# Fitting a helical minibinder to an acidic and aromatic surface

The site considered here, on the gamma-glutamylcyclotransferase of Segetibacter, posed a problem of mixed chemistry. Its many carboxylates lay among aromatic rings and a few lysines, so a binder had to cover nonpolar surface right beside charges that are costly to remove from water. All structures and binding outcomes described here came from computation, and none was measured.

Target sequence: MNSNITRLFVYGTLRRGFHNPAYKYISKHFVEVGEAQVKGKLYDLGEYPGAVATDEESFVKGELYELKEAGEFEWVIEQLDDYEGLNPEEGEAPLYKRQSVEVRFNDQRFQAWIYWYNGNISENALIPSGDYFDSITTKST

Starting binder, 75 residues: DDDDDDDSPAGRRRRIFRRYVRRKLRKALRKLDGFDDDADAEDLADAIMDALPDDEQMFELLDILRELEEVLEQQ

Modelled complex:
Amino acid sequence: MNSNITRLFVYGTLRRGFHNPAYKYISKHFVEVGEAQVKGKLYDLGEYPGAVATDEESFVKGELYELKEAGEFEWVIEQLDDYEGLNPEEGEAPLYKRQSVEVRFNDQRFQAWIYWYNGNISENALIPSGDYFDSITTKST
Amino acid sequence: DDDDDDDSPAGRRRRIFRRYVRRKLRKALRKLDGFDDDADAEDLADAIMDALPDDEQMFELLDILRELEEVLEQQ
Repeated sequence: MNSNITRLFVYGTLRRGFHNPAYKYISKHFVEVGEAQVKGKLYDLGEYPGAVATDEESFVKGELYELKEAGEFEWVIEQLDDYEGLNPEEGEAPLYKRQSVEVRFNDQRFQAWIYWYNGNISENALIPSGDYFDSITTKST
Repeated sequence: DDDDDDDSPAGRRRRIFRRYVRRKLRKALRKLDGFDDDADAEDLADAIMDALPDDEQMFELLDILRELEEVLEQQ
């Protein structure tokens, strides 16, 4: 389960409804499969969230996407990788790292790509529900 | 100070992505007639990058540059 994976799980500002202009690139190349979740912990980093993998029974909520044209994967993912800061300046650590993960969608399980946060986190920044929308609504309302 | 004090993850991501887009743009410009000189491609790439307002347009530019390169390679 590696180079054949053309599904993407997004949990942050690339989700539908965050009004990020970059979402139009997601919607251009992918079809939304639906709301889904992965095992992990979600943290509020200020302008956007970061998820990390966990062995605990904790879930990150997000959206599962499927690439419209499988032949486009290498191009599309290269752009997204750079957008997510995987190719920093020499001597800097990547902001995120891309890995495959098991995604739970309804009663089914799929392999998809996820961008795990690769920086420092504080447990005070934990979003207990695993849903970034809850962090935004708490700050606003 | 304000112009270059954004060492946050968000600021770093924006710089990394903009650098990538600019590099792709410069490479594509060098394949066009009249842009054999690195300085000309650099100047035009800078002007184009300054005119792009957001990430949507940068992604659109990247897809356009890919299509352009495919056409030029078929020549």

The binder presented two helices. Helix 1 ran along the target's acidic stretch from E78 to E92, offering mostly basic side chains along with I16, F17 and Y20. Helix 3 set F59 among the target's A22, Y25, Q79, L80 and Y83, with charged residues to either side. Each variant was built on the best design so far and compared with it.

## The aromatic contacts of the two helices

The F17->V + R19->N change seemed to hurt predicted binding severely. In helix 1, F17 had rested against the target's D82 and Y83, while R19 had formed a salt bridge with target E89. The variant could not be placed reliably, so its new contacts were unknown. Both replacements were shorter and may have fallen short of their partners, but their effects could not be separated.

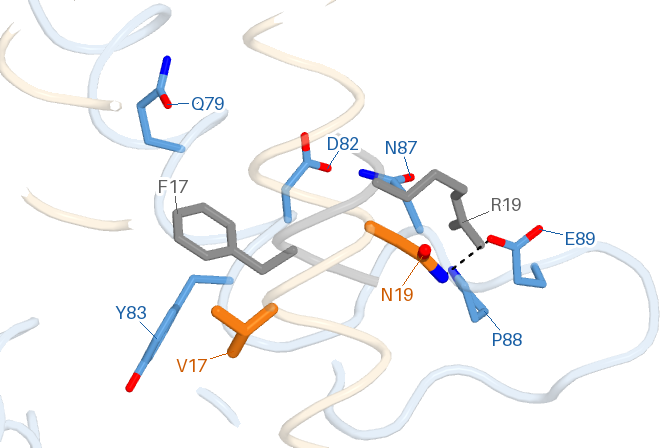
F17->V + R19->N near target D82, Y83 and E89, with old side chains gray, new ones orange and target residues blue. In every panel, a dashed line is a polar contact in that particular model; the text counts only contacts that most of the models share.

F17->V + F59->E appeared to render the binder far less potent in the prediction. Both phenylalanines had touched target Y83, one from each helix, and without them no dependable binding geometry emerged. Besides losing two rings, the binder would probably have had to bury a carboxylate in the largely nonpolar site of F59.

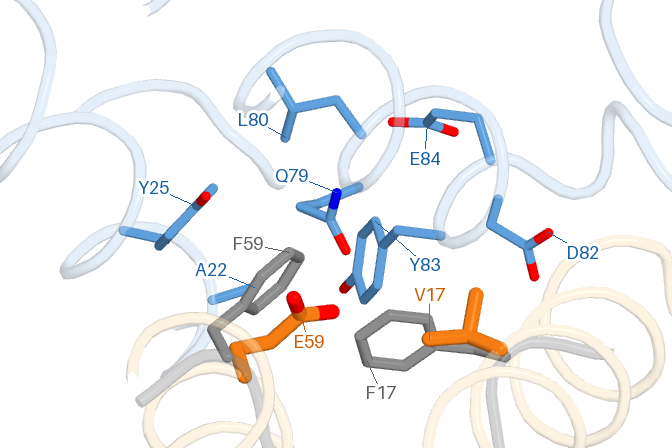
F17->V + F59->E laid onto the earlier pose, beside target A22, Y25, D82 and Y83.

F59->Q, applied alone, yielded a far looser predicted binder, again with an uncertain position on the target. This variant isolated the helix 3 phenylalanine. Glutamine has comparable length, but its polar amide presumably could not replace a broad hydrophobic face between target Y25 and Y83. The starting design was kept.

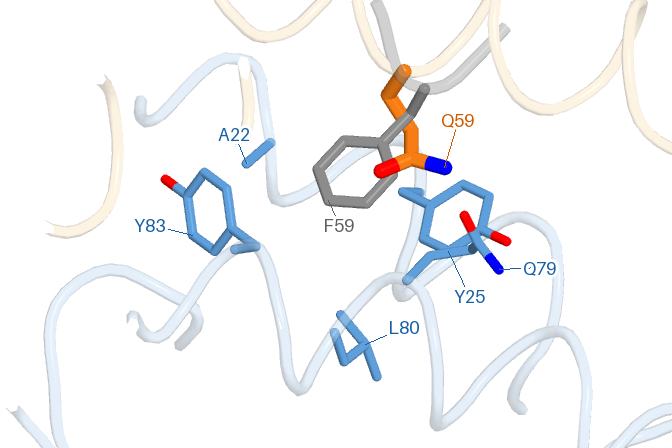
F59->Q laid onto the earlier pose, among target A22, Y25, Q79, L80 and Y83.

## Side chains facing the target's carboxylates

Incorporating Y20->R boosted predicted affinity. The helix 1 tyrosine had hydrogen-bonded to target E78 and Q79, whereas arginine formed salt bridges with E78 and D82 and lay against N87. The binder's K24 also gained bonds to target Q79 and D82, although its R12 and R14 lost salt bridges. A cation apparently suited this acidic patch better than a phenol, and R20 was carried forward.

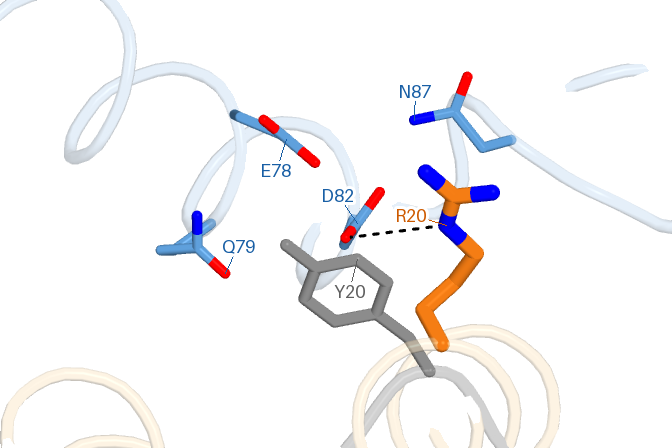
Y20->R beside target E78, Q79, D82 and N87.

The R19->H change seemed to do little to computed binding. Histidine still lay against target E89 and replaced the salt bridge with a hydrogen bond, while binder R12 recovered its pairing with target E92. A full positive charge thus appeared dispensable at this helix 1 position, but with no gain to show, the mutation was not kept.

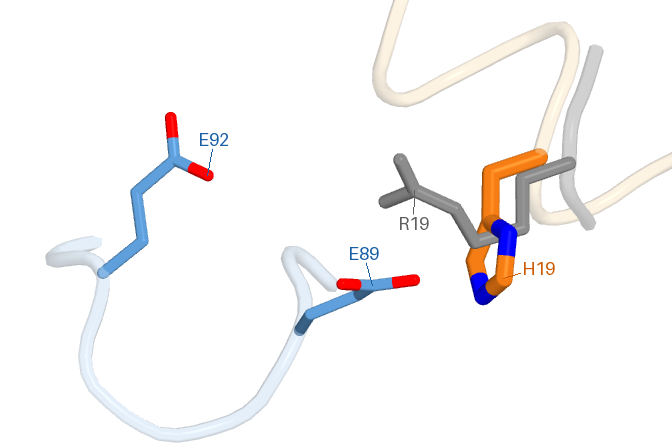
R19->H beside target E89 and E92.

R66->H left the modelled binder about as potent as the best design so far. On helix 3, arginine had paired with target E72 and leaned on W75. Histidine kept both partners, now meeting E72 through a hydrogen bond, which may explain the tolerance. The design retained R66.

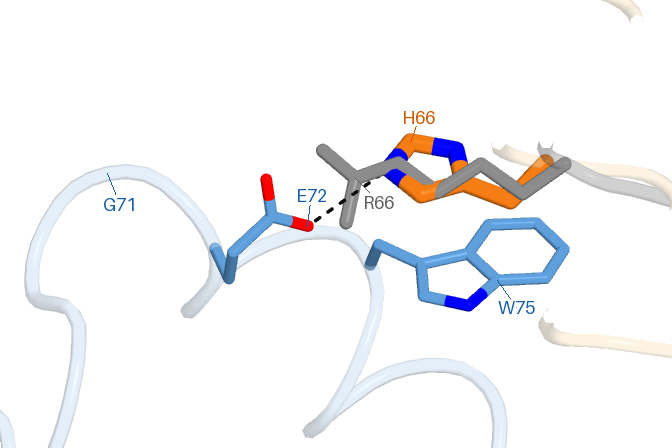
R66->H beside target G71, E72 and W75.

## Around the target's W75, Q79 and Y83

F59->V + R66->L yielded a much looser binder in the prediction. Valine still touched target Y25 and Y83, but met the target's P21 and K24 in place of A22, Q79 and L80. Leucine lay against target W75 and Q79 and could not pair with E72. An underfilled site at position 59 would agree with the glutamine result, although either mutation could have contributed.

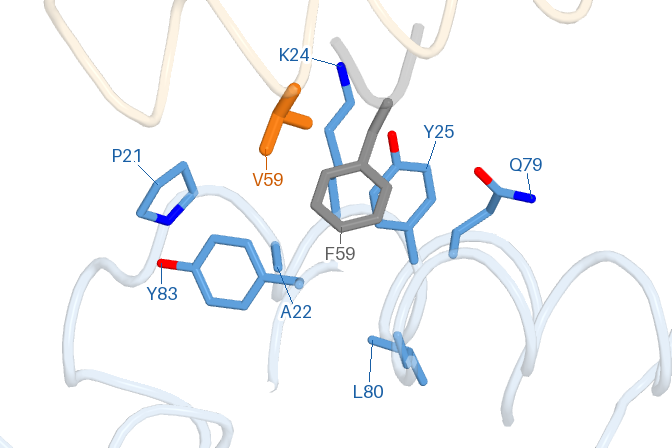
F59->V among target P21, A22, K24, Y25, Q79 and Y83.

Incorporating R20->Y + D63->A sharply reduced predicted affinity, and no trustworthy complex was obtained. The first mutation undid the earlier gain beside target E78 and D82. The second removed a helix 3 carboxylate that had hydrogen-bonded to target Y25, H29 and W75 and paired with K28. Alanine can make none of these side-chain bonds, so it plausibly added to the loss.

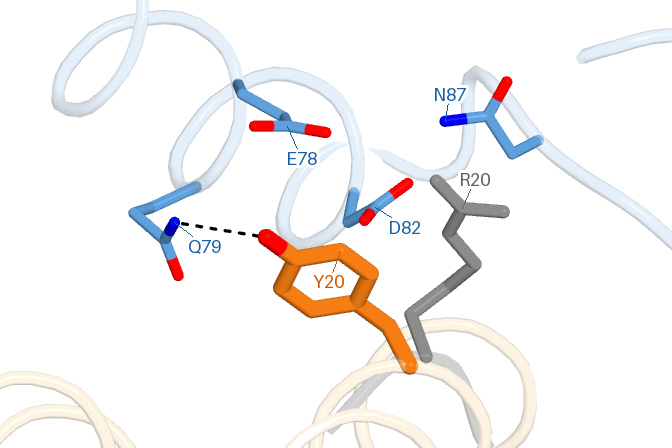
R20->Y beside target E78, Q79, D82 and N87.

The binder's K24->M change seemed to do great harm to modelled binding. This helix 1 lysine had bridged target E78 and D82 and donated a hydrogen bond to Q79, whereas methionine only grazed W75. Because the two side chains are similar in length and flexibility, the loss pointed to the charged amino group.

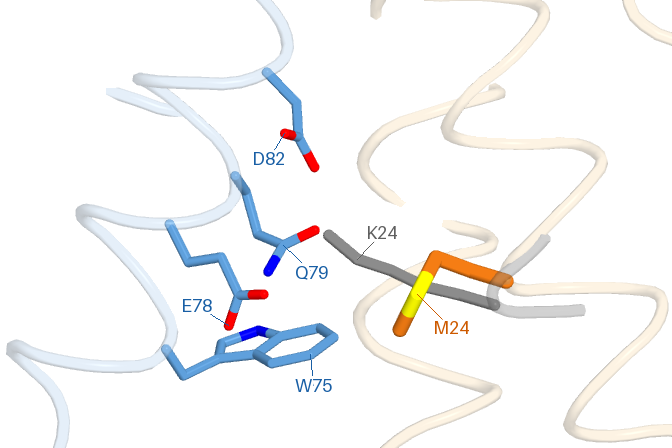
Binder K24->M near target W75, E78, Q79 and D82.

F17->L + R66->Q was predicted to render the binder far less potent. Leucine held on to target Y83 but lost D82, and glutamine stayed against target W75 but gave up the salt bridge to E72. Hydrophobicity alone may have been insufficient at position 17, though the paired mutation left that uncertain. The best design so far still carried only Y20->R.

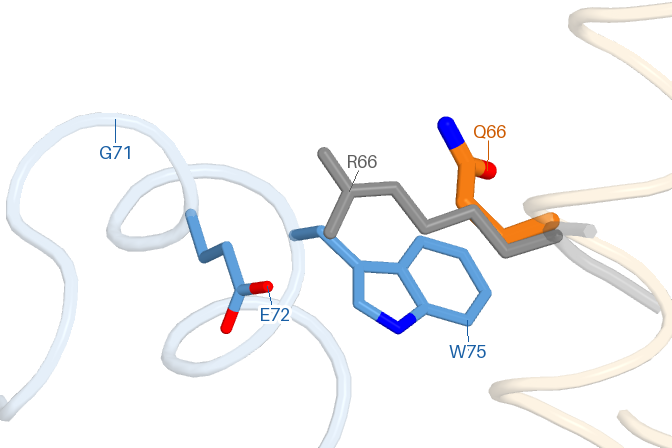
R66->Q beside target G71, E72 and W75.

## Helix 3 and the charged borders

S8->T + D63->E, applied to this design, yielded a tighter predicted binder. Position 8, in a binder loop, made no lasting target contact as either residue. The longer acid at position 63 kept the bonds to target K28 and H29 and rested against K28 and W75, but lost the hydrogen bonds to Y25 and W75. Elsewhere, binder R12 regained target E92 while binder R20 lost target E78. These exchanges did not clearly explain the gain, and both mutations were carried forward together.

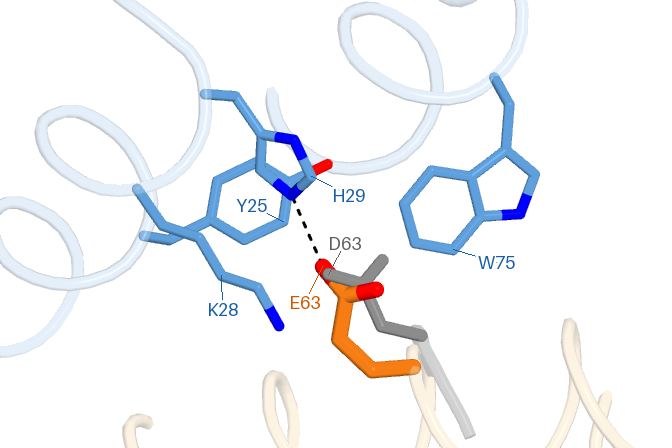
D63->E among target Y25, K28, H29 and W75.

Incorporating R15->K + E63->D reduced computed affinity. On helix 1, R15 had formed a salt bridge with target E92, and lysine, despite its charge, found no steady partner. Aspartate restored the hydrogen bonds to target Y25 and W75, so extra hydrogen bonds did not guarantee a better design. Shorter reach at either position could have been responsible.

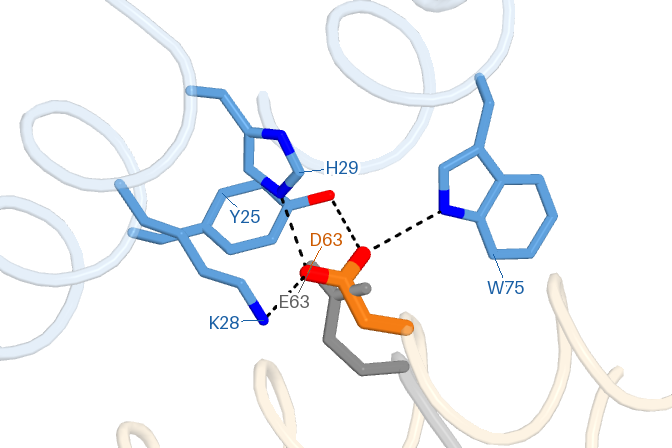
E63->D among target Y25, K28, H29 and W75.

The R15->W + F59->I change seemed to weaken predicted binding greatly. Tryptophan merely brushed target E92, and isoleucine kept target A22, Y25 and Y83 but no longer reached Q79. The binder's R12 and R66 also lost their salt bridges. The result fitted a need for the ring at position 59, although the lost arginine may have shared the blame.

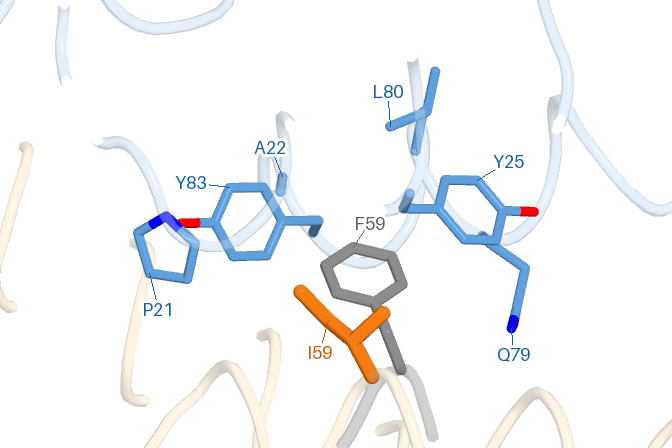
F59->I among target A22, Y25, Q79 and Y83.

E56->I appeared to make the modelled binder less potent. This helix 3 glutamate had formed a salt bridge with the target's K24. Isoleucine touched that lysine and added target P21, but the extra nonpolar contact apparently did not repay the lost charge pair, and E56 stayed.

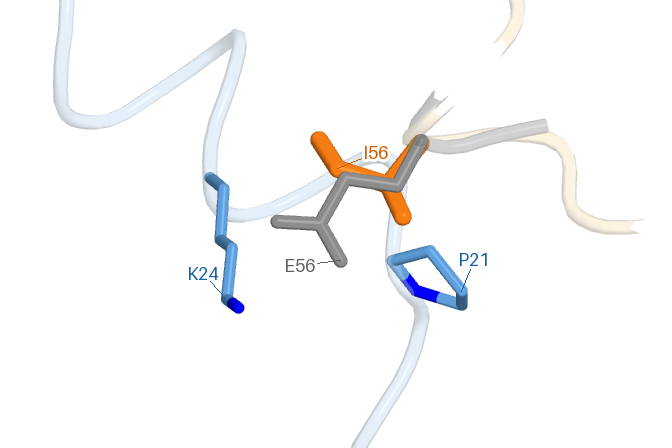
E56->I beside the target's P21 and K24.

R19->E + R66->T yielded a looser binder in the prediction. Glutamate at position 19 placed a negative charge near target E89, probably turning attraction into repulsion. The short threonine hydrogen-bonded to target Q79 and left both E72 and W75. Either could account for the decline, and neither was kept.

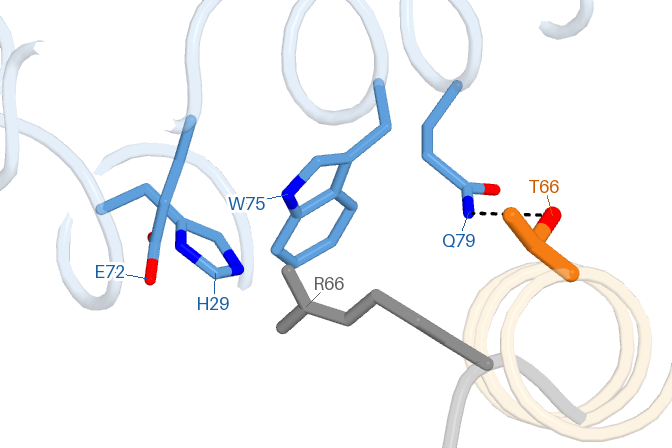
R66->T near target H29, E72, W75 and Q79.

Incorporating R66->K did not appreciably alter predicted affinity. Lysine reproduced both the salt bridge to target E72 and the contact with W75, as might be expected of another long, flexible cation. Arginine remained in the best design so far.

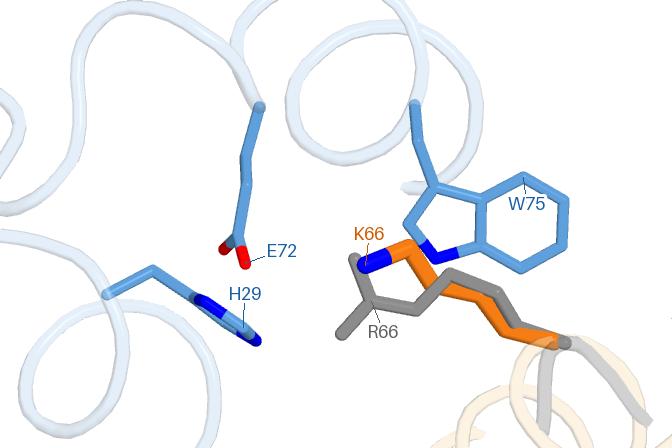
R66->K near target H29, E72 and W75.

## Along helix 1 and across to the target's E72

The P9->L + R19->Y change seemed to help predicted binding. Proline, at the start of helix 1, had only skimmed target L95 and Y117, whereas leucine nestled among L45, Y48, L95 and Y117. Tyrosine lay against target E89 without the former salt bridge, and binder R12 lost a hydrogen bond to the backbone of target A93. Filling the hydrophobic patch was a plausible source of the gain, but no variant tested leucine alone. Both mutations were carried forward.

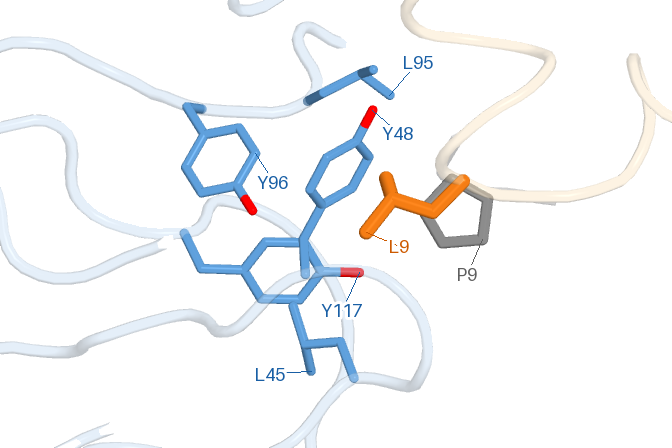
P9->L among target L45, Y48, L95 and Y117.

K24->I was predicted to render the binder far less potent. The binder's lysine had again been engaging target E78, Q79 and D82, and with isoleucine there the complex could not be modelled with confidence. As with methionine, a nonpolar side chain presumably left those carboxylates short of a counter-charge. The lysine was retained.

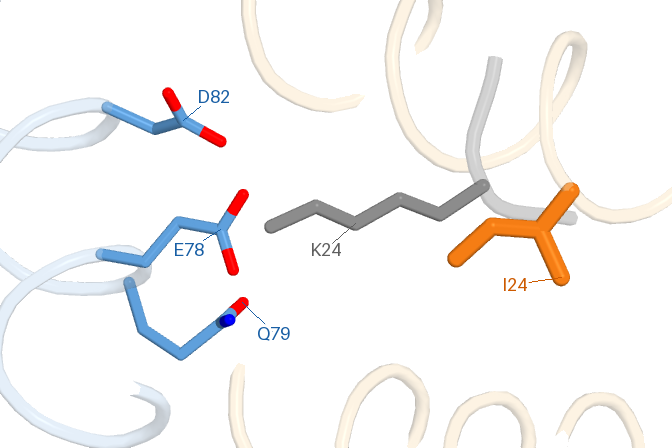
Binder K24->I beside target E78, Q79 and D82.

R66->K, applied to the updated design, yielded a binder of roughly equivalent predicted strength and was not adopted. This time lysine touched target W75 but lost the salt bridge that arginine made with E72. That ion pair therefore seemed to contribute little, at least while the tryptophan stayed covered.

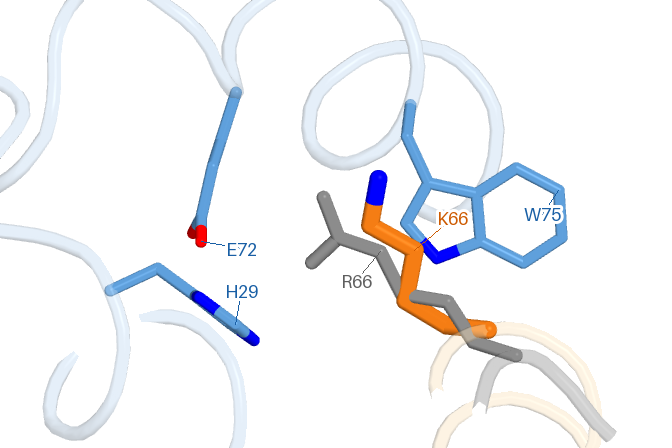
R66->K beside target H29, E72 and W75.

## The whole interface

The best design overall carried S8->T + P9->L + R19->Y + Y20->R + D63->E. It was predicted to bind far better than the starting design, and its interface was modelled with confidence.

Final sequence: DDDDDDDTLAGRRRRIFRYRVRRKLRKALRKLDGFDDDADAEDLADAIMDALPDDEQMFELLEILRELEEVLEQQ

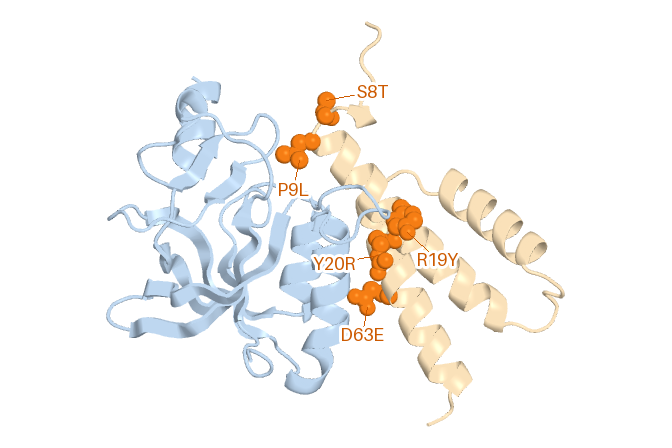
The final complex, with the target pale blue, the binder pale orange and the side chains that differ from the start shown as orange spheres.

The predictions favored an aromatic center flanked by matched charges. At the center, binder F59 lay among target A22, Y25, Q79 and Y83, and binder F17 covered target D82 and Y83. Every variant lacking either ring fared far worse, although only F59 was mutated alone. Beside them, the target's E78 and D82 were best met by long cations, arginine at binder position 20 and lysine at 24.

Around this center, the predictions favored glutamates at binder positions 56 and 63, facing the target's K24 and its K28 and H29 respectively, arginine at 15 facing target E92, and leucine at 9 in the patch around target Y48 and L95. The evidence for positions 9, 15 and 63 came only from paired mutations. Binder positions 19 and 66 were more permissive: the first accepted arginine, histidine or tyrosine against target E89, and the second arginine, lysine or histidine against target W75.

The changes to avoid, by these predictions, were smaller or polar substitutes for the phenylalanines, nonpolar residues in place of the binder's K24 or E56, and probably an acid facing target E89.